# A nanobody at the strands and helices of a NIPSNAP family protein

The starting design was a 126-residue nanobody that lay across strands, helices and a loop of its target, a NIPSNAP family containing protein.

Target sequence: MKTIQLRTYTIVDGEFDAFLEWWKEWMPRVRAAAGFGIEFAYAVRESNQFVWAVSIEGDEAAFLELESTYMASEGRAEAFAGVPQRVAVSKVGFVEALA

Starting nanobody: QVQLVESGGGLVQAGGSLRLSCAASGRIHSDNTDGWFRQAPGKEREIVGAINDFYGKTYYADSVRGRVTISRDYAQNTVYLQMNSLKPEDTAVYYCAANPENVNDIKELLEGMDYWGQGTQVTVSS

A model of the two together, with the target as the first chain:
Amino acid sequence: MKTIQLRTYTIVDGEFDAFLEWWKEWMPRVRAAAGFGIEFAYAVRESNQFVWAVSIEGDEAAFLELESTYMASEGRAEAFAGVPQRVAVSKVGFVEALA
Amino acid sequence: QVQLVESGGGLVQAGGSLRLSCAASGRIHSDNTDGWFRQAPGKEREIVGAINDFYGKTYYADSVRGRVTISRDYAQNTVYLQMNSLKPEDTAVYYCAANPENVNDIKELLEGMDYWGQGTQVTVSS
């Protein structure tokens, strides 16, 4: 069973390229080290948005437990240390894959 | 589908402390914005404080600044409001609320909360 969380960010105006550099440097390896997979990641430059999805093999309860561990992890703390707030709005939710 | 349940309210003497808990069930994601609000009899609901886990930011209303702390226990999916040096004017029903969006503007927090708990009574006697 795979649980997928869709993540939609609106990026602070003028910070898009810096956000992408930070995301590419940190998120694939920090998420993988925490036990998440990345389903896709898209930069939507026309609307200043970044849309990506993370996943685990397990149910929603297992996902939320792992996410809680990740939020408290040293890896995440290191990735966010000293980083300006570039995500103005984020919206997340569980989704079902159709394709 | 998210349920929020407050606990920890009660009667306390002025100068005392209470810790309120907000236990979440259902589809609560860790990068929500969570807030504590209160409503005294005959008054409008007001924000007490908020926490944004995405960047680890907290906000506190001036009326409680320095006397309250919001924190989260990720393992228990619970948000806490620690209240110290309580005053009779802190008497109110306290509500926790959650917004699945990470919001930077505090005014939007008041308008953007999607999920609300039932409230817990805090009574501060003189």

With each chain numbered sequentially rather than by an antibody scheme, the first binding loop, CDR1, formed salt bridges with target Arg7 and Glu60. CDR2 set aromatic rings against target Phe80 and Val87, and CDR3 met the target strand around Ser90. All structures and outcomes here were computed, not measured in a laboratory.

Each variant introduced swaps into the parent, the best nanobody so far, and was ranked against it.

## The CDR2 rings

The first variant changed phenylalanine 54 to glycine and asparagine 102 to tyrosine. Phe54 had nestled among target Tyr9, Phe80, Val87 and Ser90, while Asn102 had hydrogen-bonded to that serine, backbone to backbone. The variant ranked far worse, and its position on the target was uncertain. Removing the ring may have left a cavity, although the bulky new tyrosine could also have interfered.

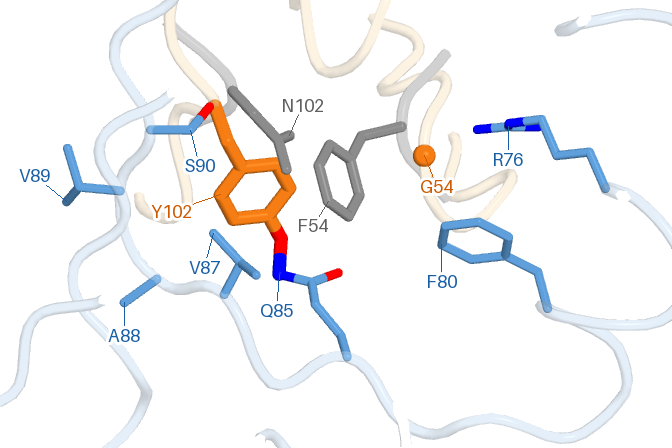
Phenylalanine 54 to glycine and asparagine 102 to tyrosine, with old side chains gray, new ones orange, and target residues including Phe80, Val87 and Ser90 blue. Only one of the repeated predictions is pictured each time, with dashes for its possible hydrogen bonds; a bond that most other predictions lack is treated as absent in the text.

Tyrosine 55 to leucine came with lysine 57 to glycine. Tyr55 had rested against target Phe80, Gln85 and Val87 and hydrogen-bonded to the backbone of Arg86 and Val87; Lys57 had touched target Gln85. This pair ranked far worse, with no dependable placement. Leucine is hydrophobic but lacks a ring and hydroxyl, one possible explanation.

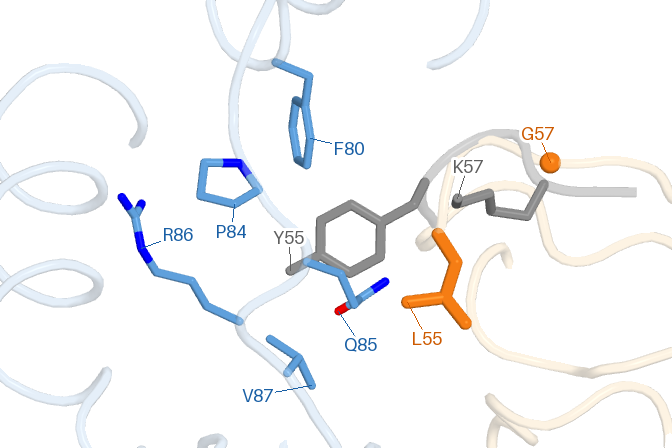
Tyrosine 55 to leucine and lysine 57 to glycine beside target Phe80, Gln85 and Val87.

Phenylalanine 54 to methionine and tyrosine 55 to phenylalanine altered both residues lying against target Phe80 and Val87. The result ranked far worse and yielded no reliable complex. Both replacements were nonpolar, suggesting that this patch needed a ring at 54, a hydroxyl at 55, or both.

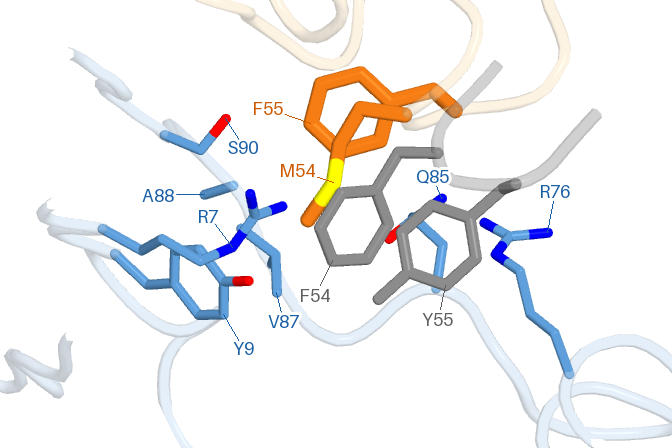
Phenylalanine 54 to methionine and tyrosine 55 to phenylalanine near target Tyr9, Gln85 and Val87.

## CDR1 and the target's Arg7

Serine 30 to alanine, aspartate 31 to asparagine and phenylalanine 54 to leucine came together. Ser30 had contacted target Glu67, Asp31 had formed the salt bridge to target Arg7, and Phe54 had occupied its hydrophobic patch. The variant ranked worse. Asn31 hydrogen-bonded to target Arg7 and touched Val92, while Leu54 lost packing with target Tyr9, Phe80 and Ser90. Reduced charge pairing and a looser fit may both have contributed.

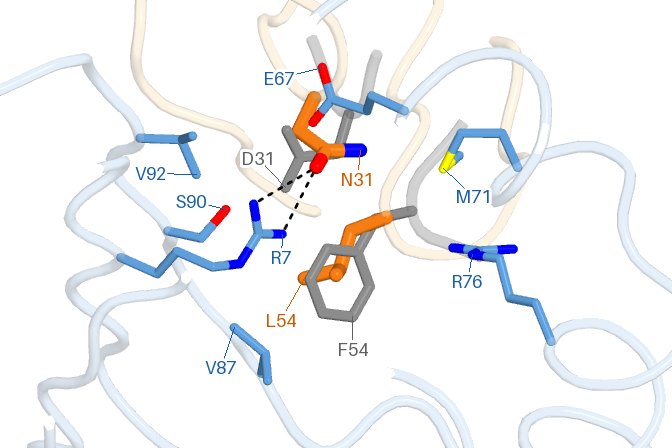
Phenylalanine 54 to leucine and aspartate 31 to asparagine near target Arg7, Val87 and Val92.

Another variant changed aspartate 31 to arginine and glutamate 101 to phenylalanine. Asp31 had paired with target Arg7 despite the nearby negative Glu67, and Glu101 had leaned on target Val89 and Lys91. It ranked worse. Phe101 kept those neighbors, but Arg31 found no stable partner and adjacent CDR1 contacts disappeared. Repulsion from target Arg7 was a likely cause.

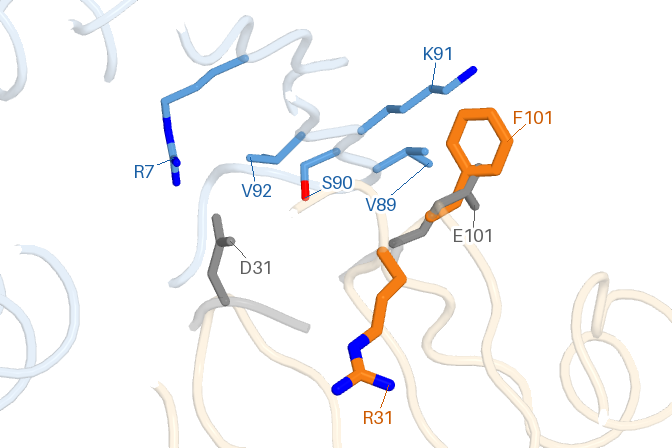
Glutamate 101 to phenylalanine and aspartate 31 to arginine near target Arg7, Val89 and Lys91.

## CDR3 at the strand edge

Proline 100 to glutamate accompanied asparagine 104 to leucine. Pro100 had only grazed target Ser90, as Asn104 had target Gln85, Val87 and Ala88. This variant ranked better and became the parent. Leu104 packed against those residues and made a backbone hydrogen bond with target Ala88, while Glu100 had no lasting contact and Lys57 left target Gln85. Leucine plausibly settled CDR3 against the strand, though neither swap was tested alone.

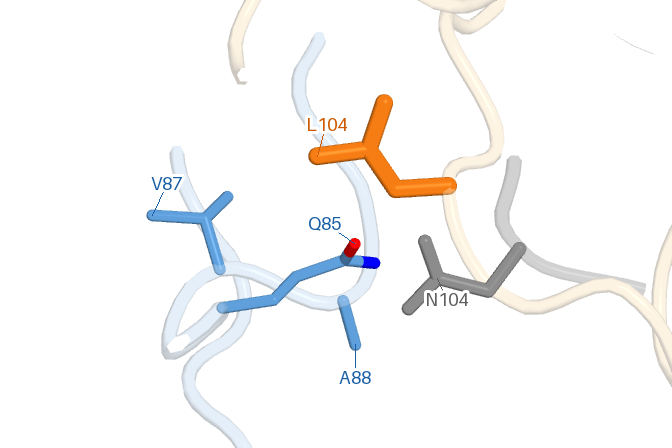
Asparagine 104 to leucine beside target Gln85, Val87 and Ala88.

## The Phe80 patch and neighboring helices

Asparagine 52 to leucine was paired with tyrosine 55 to alanine. Asn52 had no regular partner, whereas Tyr55 had held the target loop from Gln85 to Val87. The variant ranked far worse and could not be placed reliably. Alanine was probably too small to replace tyrosine, though Leu52 might also have disturbed CDR2.

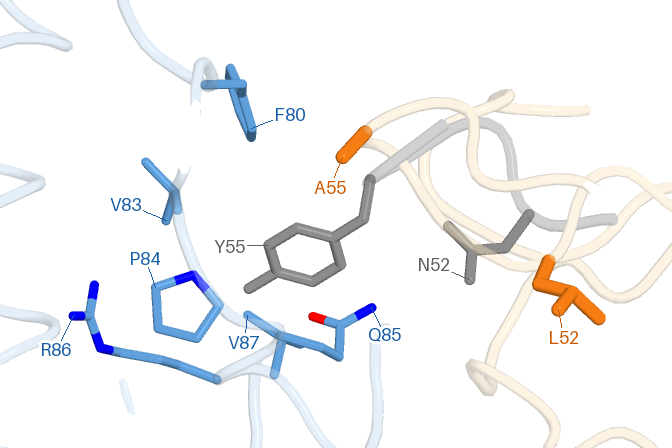
Tyrosine 55 to alanine and asparagine 52 to leucine near target Phe80, Gln85 and Val87.

Phenylalanine 54 to leucine returned with valine 103 to alanine. Phe54 had sat among target Tyr9, Phe80, Val87 and Ser90; Val103 had brushed target Ala88. The pair ranked worse. Ala103 kept that light touch, but Leu54 no longer reached target Tyr9 or Ser90, and Leu104 slipped off target Val87. A branched side chain seemed to fill the patch less fully than a ring.

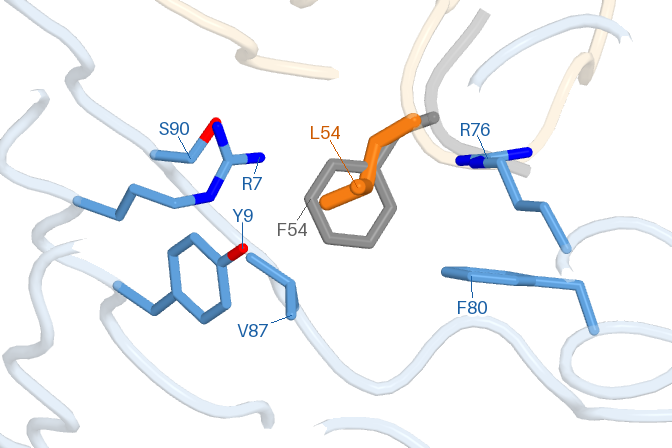
Phenylalanine 54 to leucine among target Tyr9, Phe80, Val87 and Ser90.

Next came isoleucine 28 to arginine and aspartate 53 to glutamate. Ile28 had skimmed target Leu64 and Phe94, and Asp53 target Met71 and Arg76. The ranking was essentially unchanged, so the parent stayed. Arg28 gained a salt bridge to target Glu60 and packing against Phe94, while Leu104 lost target Val87. Salt bridges compete with water, which may explain why this one brought no net gain.

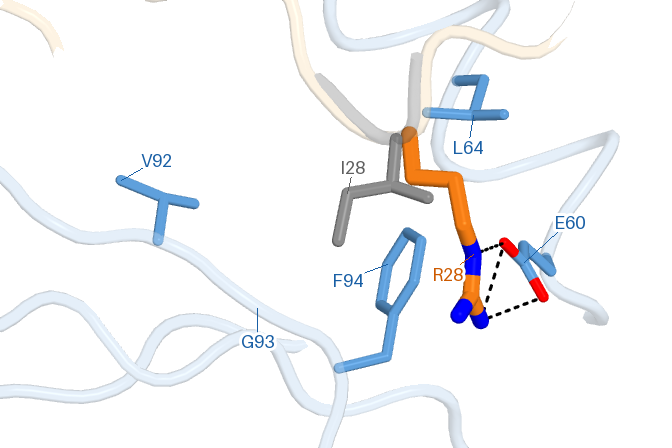
Isoleucine 28 to arginine near target Glu60, Leu64 and Phe94.

Serine 30 to alanine was combined with phenylalanine 54 to glutamate. Ser30 had hydrogen-bonded to target Glu67 and Ser68, and Phe54 had faced target Tyr9 and Phe80. This combination ranked far worse. Ala30 scarcely reached target Glu67, and Glu54 lost both aromatic neighbors despite hydrogen-bonding to target Ser90. Putting a charge into a largely nonpolar site was probably costly.

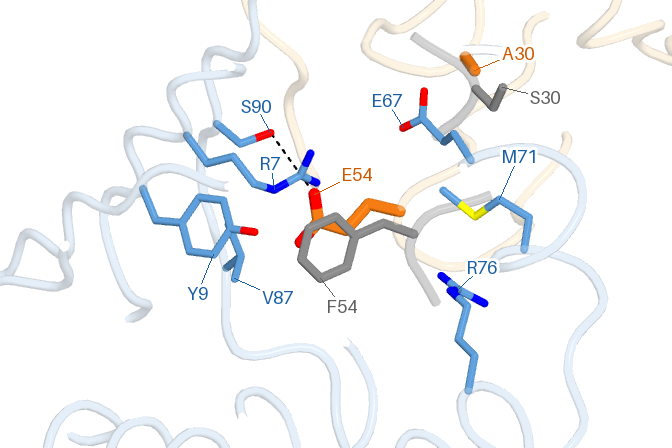
Phenylalanine 54 to glutamate and serine 30 to alanine near target Tyr9, Glu67 and Ser90.

Tyrosine 55 to serine and asparagine 102 to threonine replaced residues that had hydrogen-bonded to the target's Arg86–Val87 backbone and Ser90, respectively. The variant ranked far worse, leaving no trustworthy contacts to inspect. Serine retains a hydroxyl but presumably lacked tyrosine's reach; threonine's share remained unknown.

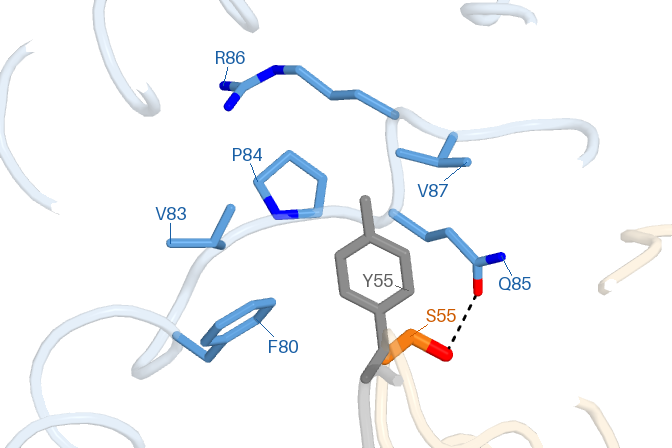
Tyrosine 55 to serine beside target Phe80, Arg86 and Val87.

Phenylalanine 54 to leucine and tyrosine 55 to alanine exchanged the rings beside target Phe80 and Val87 for aliphatic groups. The design ranked far worse, with its placement unresolved. Losing aromatic packing and the hydroxyl together was the likely reason.

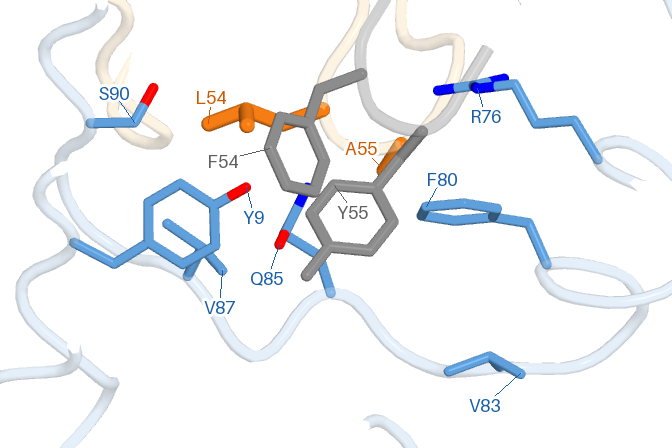
Phenylalanine 54 to leucine and tyrosine 55 to alanine near target Tyr9, Phe80 and Val87.

## Beside the target's Met71 and Ser90

Aspartate 53 to serine came with asparagine 102 to serine. Asp53 had lightly touched target Met71 and Arg76, while Asn102 had bonded to target Ser90 through backbone and side chain. The variant ranked better, and both swaps were carried forward. Ser53 stayed marginal and Ser102 kept only the backbone bond; elsewhere, Ser30 gained packing against target Met71 and Leu104 lost target Val87. These contacts did not clearly explain the improvement.

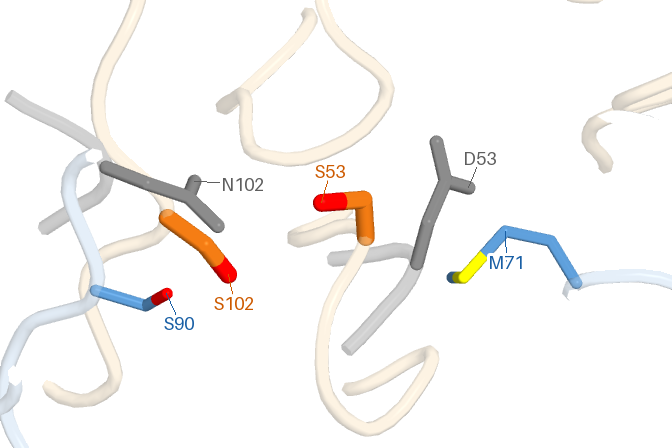
Asparagine 102 to serine and aspartate 53 to serine near target Met71 and Ser90.

## The body of CDR3

Aspartate 34 to methionine, asparagine 99 to serine and valine 103 to isoleucine were tried together. Only Val103 had even a light contact, with target Ala88. The variant ranked worse. None of the new residues engaged the target steadily, and Asp31 lost a hydrogen bond to target Ser90, suggesting an indirect change in loop shape.

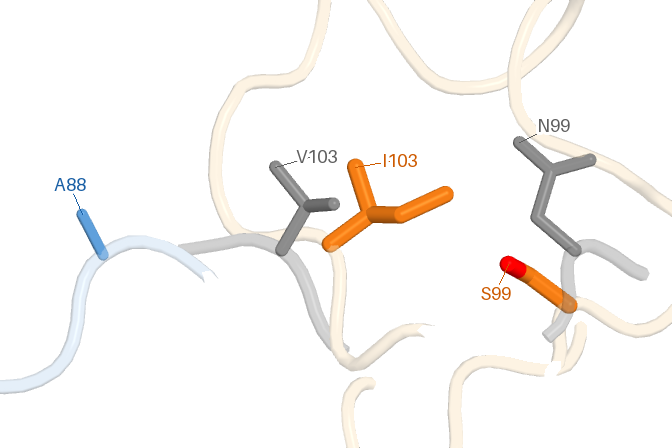
Valine 103 to isoleucine and asparagine 99 to serine, with target Ala88.

Asparagine 99 to serine and valine 103 to isoleucine were then made without the methionine, again replacing an unengaged residue and one grazing target Ala88. This too ranked worse, so Met34 was not needed for the decline. Neither new residue held the target, and Asp31 lost contact with target Ser90 and Val92, perhaps through a similar loop shift.

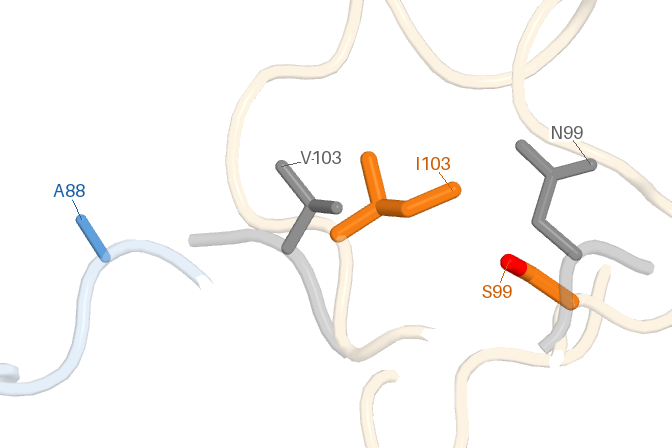
Target Ala88 with the swaps valine 103 to isoleucine and asparagine 99 to serine.

Glutamate 111 to serine joined asparagine 99 to serine and valine 103 to isoleucine. Like Asn99, Glu111 had no persistent target contact. The trio ranked far worse. The new residues remained unengaged, and Leu104 lost its backbone bond to target Ala88. Comparison with the preceding variant suggested that Glu111 helped support CDR3, at least in this background.

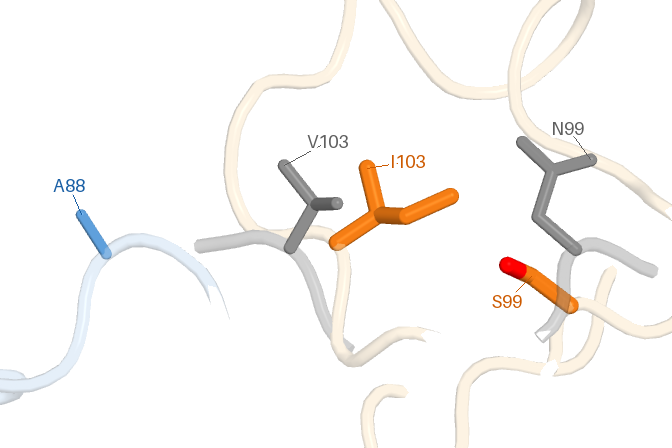
Valine 103 to isoleucine and asparagine 99 to serine, shown alongside target Ala88.

Aspartate 34 to methionine and valine 103 to isoleucine were combined with glycine 112 to isoleucine. Asp34 and Gly112 had lacked steady target partners, and Val103 had just reached target Ala88. The variant ranked better and became the parent. Ile103 now packed against target Val89, while Met34 and Ile112 stayed unengaged. Since Ile103 had missed that contact in earlier variants, its fit probably depended on keeping Asn99, adding Ile112, or both.

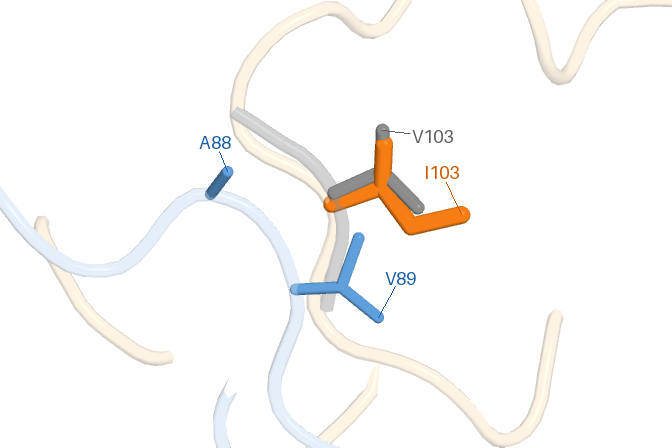
Valine 103 to isoleucine beside target Ala88 and Val89.

Asparagine 99 to serine and glutamate 108 to arginine changed residues with no consistent target contact. The pair ranked worse. Neither gained a partner, while Asp31 lost its bond to target Ser90 and Ser30 left target Met71. Every variant containing Ser99 had fallen behind its parent, hinting at a structural role for Asn99, though that swap was never isolated.

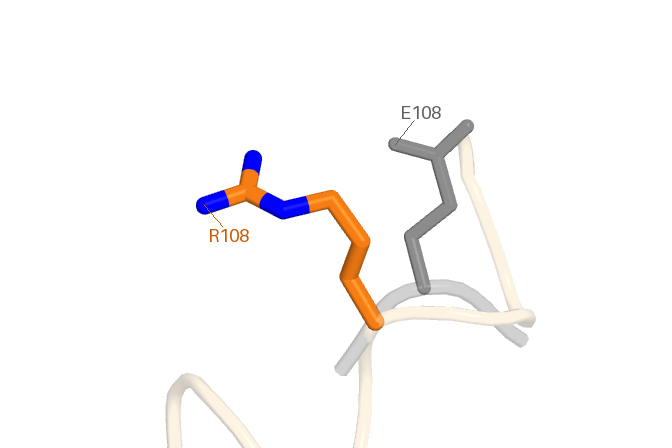
Glutamate 108 to arginine, with no target residue near enough to be drawn.

## The whole interface

The best design was the parent carrying Met34, Ser53, Glu100, Ser102, Ile103, Leu104 and Ile112. It ranked far better than the start, with a confidently predicted interface.

Final nanobody: QVQLVESGGGLVQAGGSLRLSCAASGRIHSDNTMGWFRQAPGKEREIVGAINSFYGKTYYADSVRGRVTISRDYAQNTVYLQMNSLKPEDTAVYYCAANEESILDIKELLEIMDYWGQGTQVTVSS

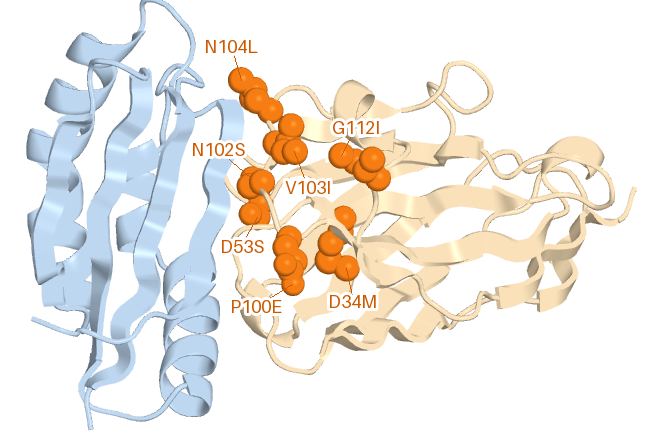
The final complex, with the target pale blue, the nanobody pale orange, and side chains that differ from the start as orange spheres.

The predictions favored keeping the aromatic pair in CDR2: Phe54 against target Tyr9, Phe80 and Val87, and Tyr55 with its hydroxyl reaching the target's loop backbone. In CDR1, they favored an acidic residue at 31 facing target Arg7. Arg27, paired with target Glu60, and His29, lying against target Gln5 and Phe94, also persisted but were never varied.

In CDR3, the favored arrangement joined backbone hydrogen bonds, from Ser102 to target Ser90 and Leu104 to target Ala88, with hydrophobic side chains at 103 and 104 along the strand. Because swaps came in groups, these individual preferences remained inferences. The predictions argued against replacing either CDR2 aromatic, especially with something small or charged, against neutralizing or reversing Asp31, and against treating Asn99 or Glu111 as free to change merely because they lacked target contacts.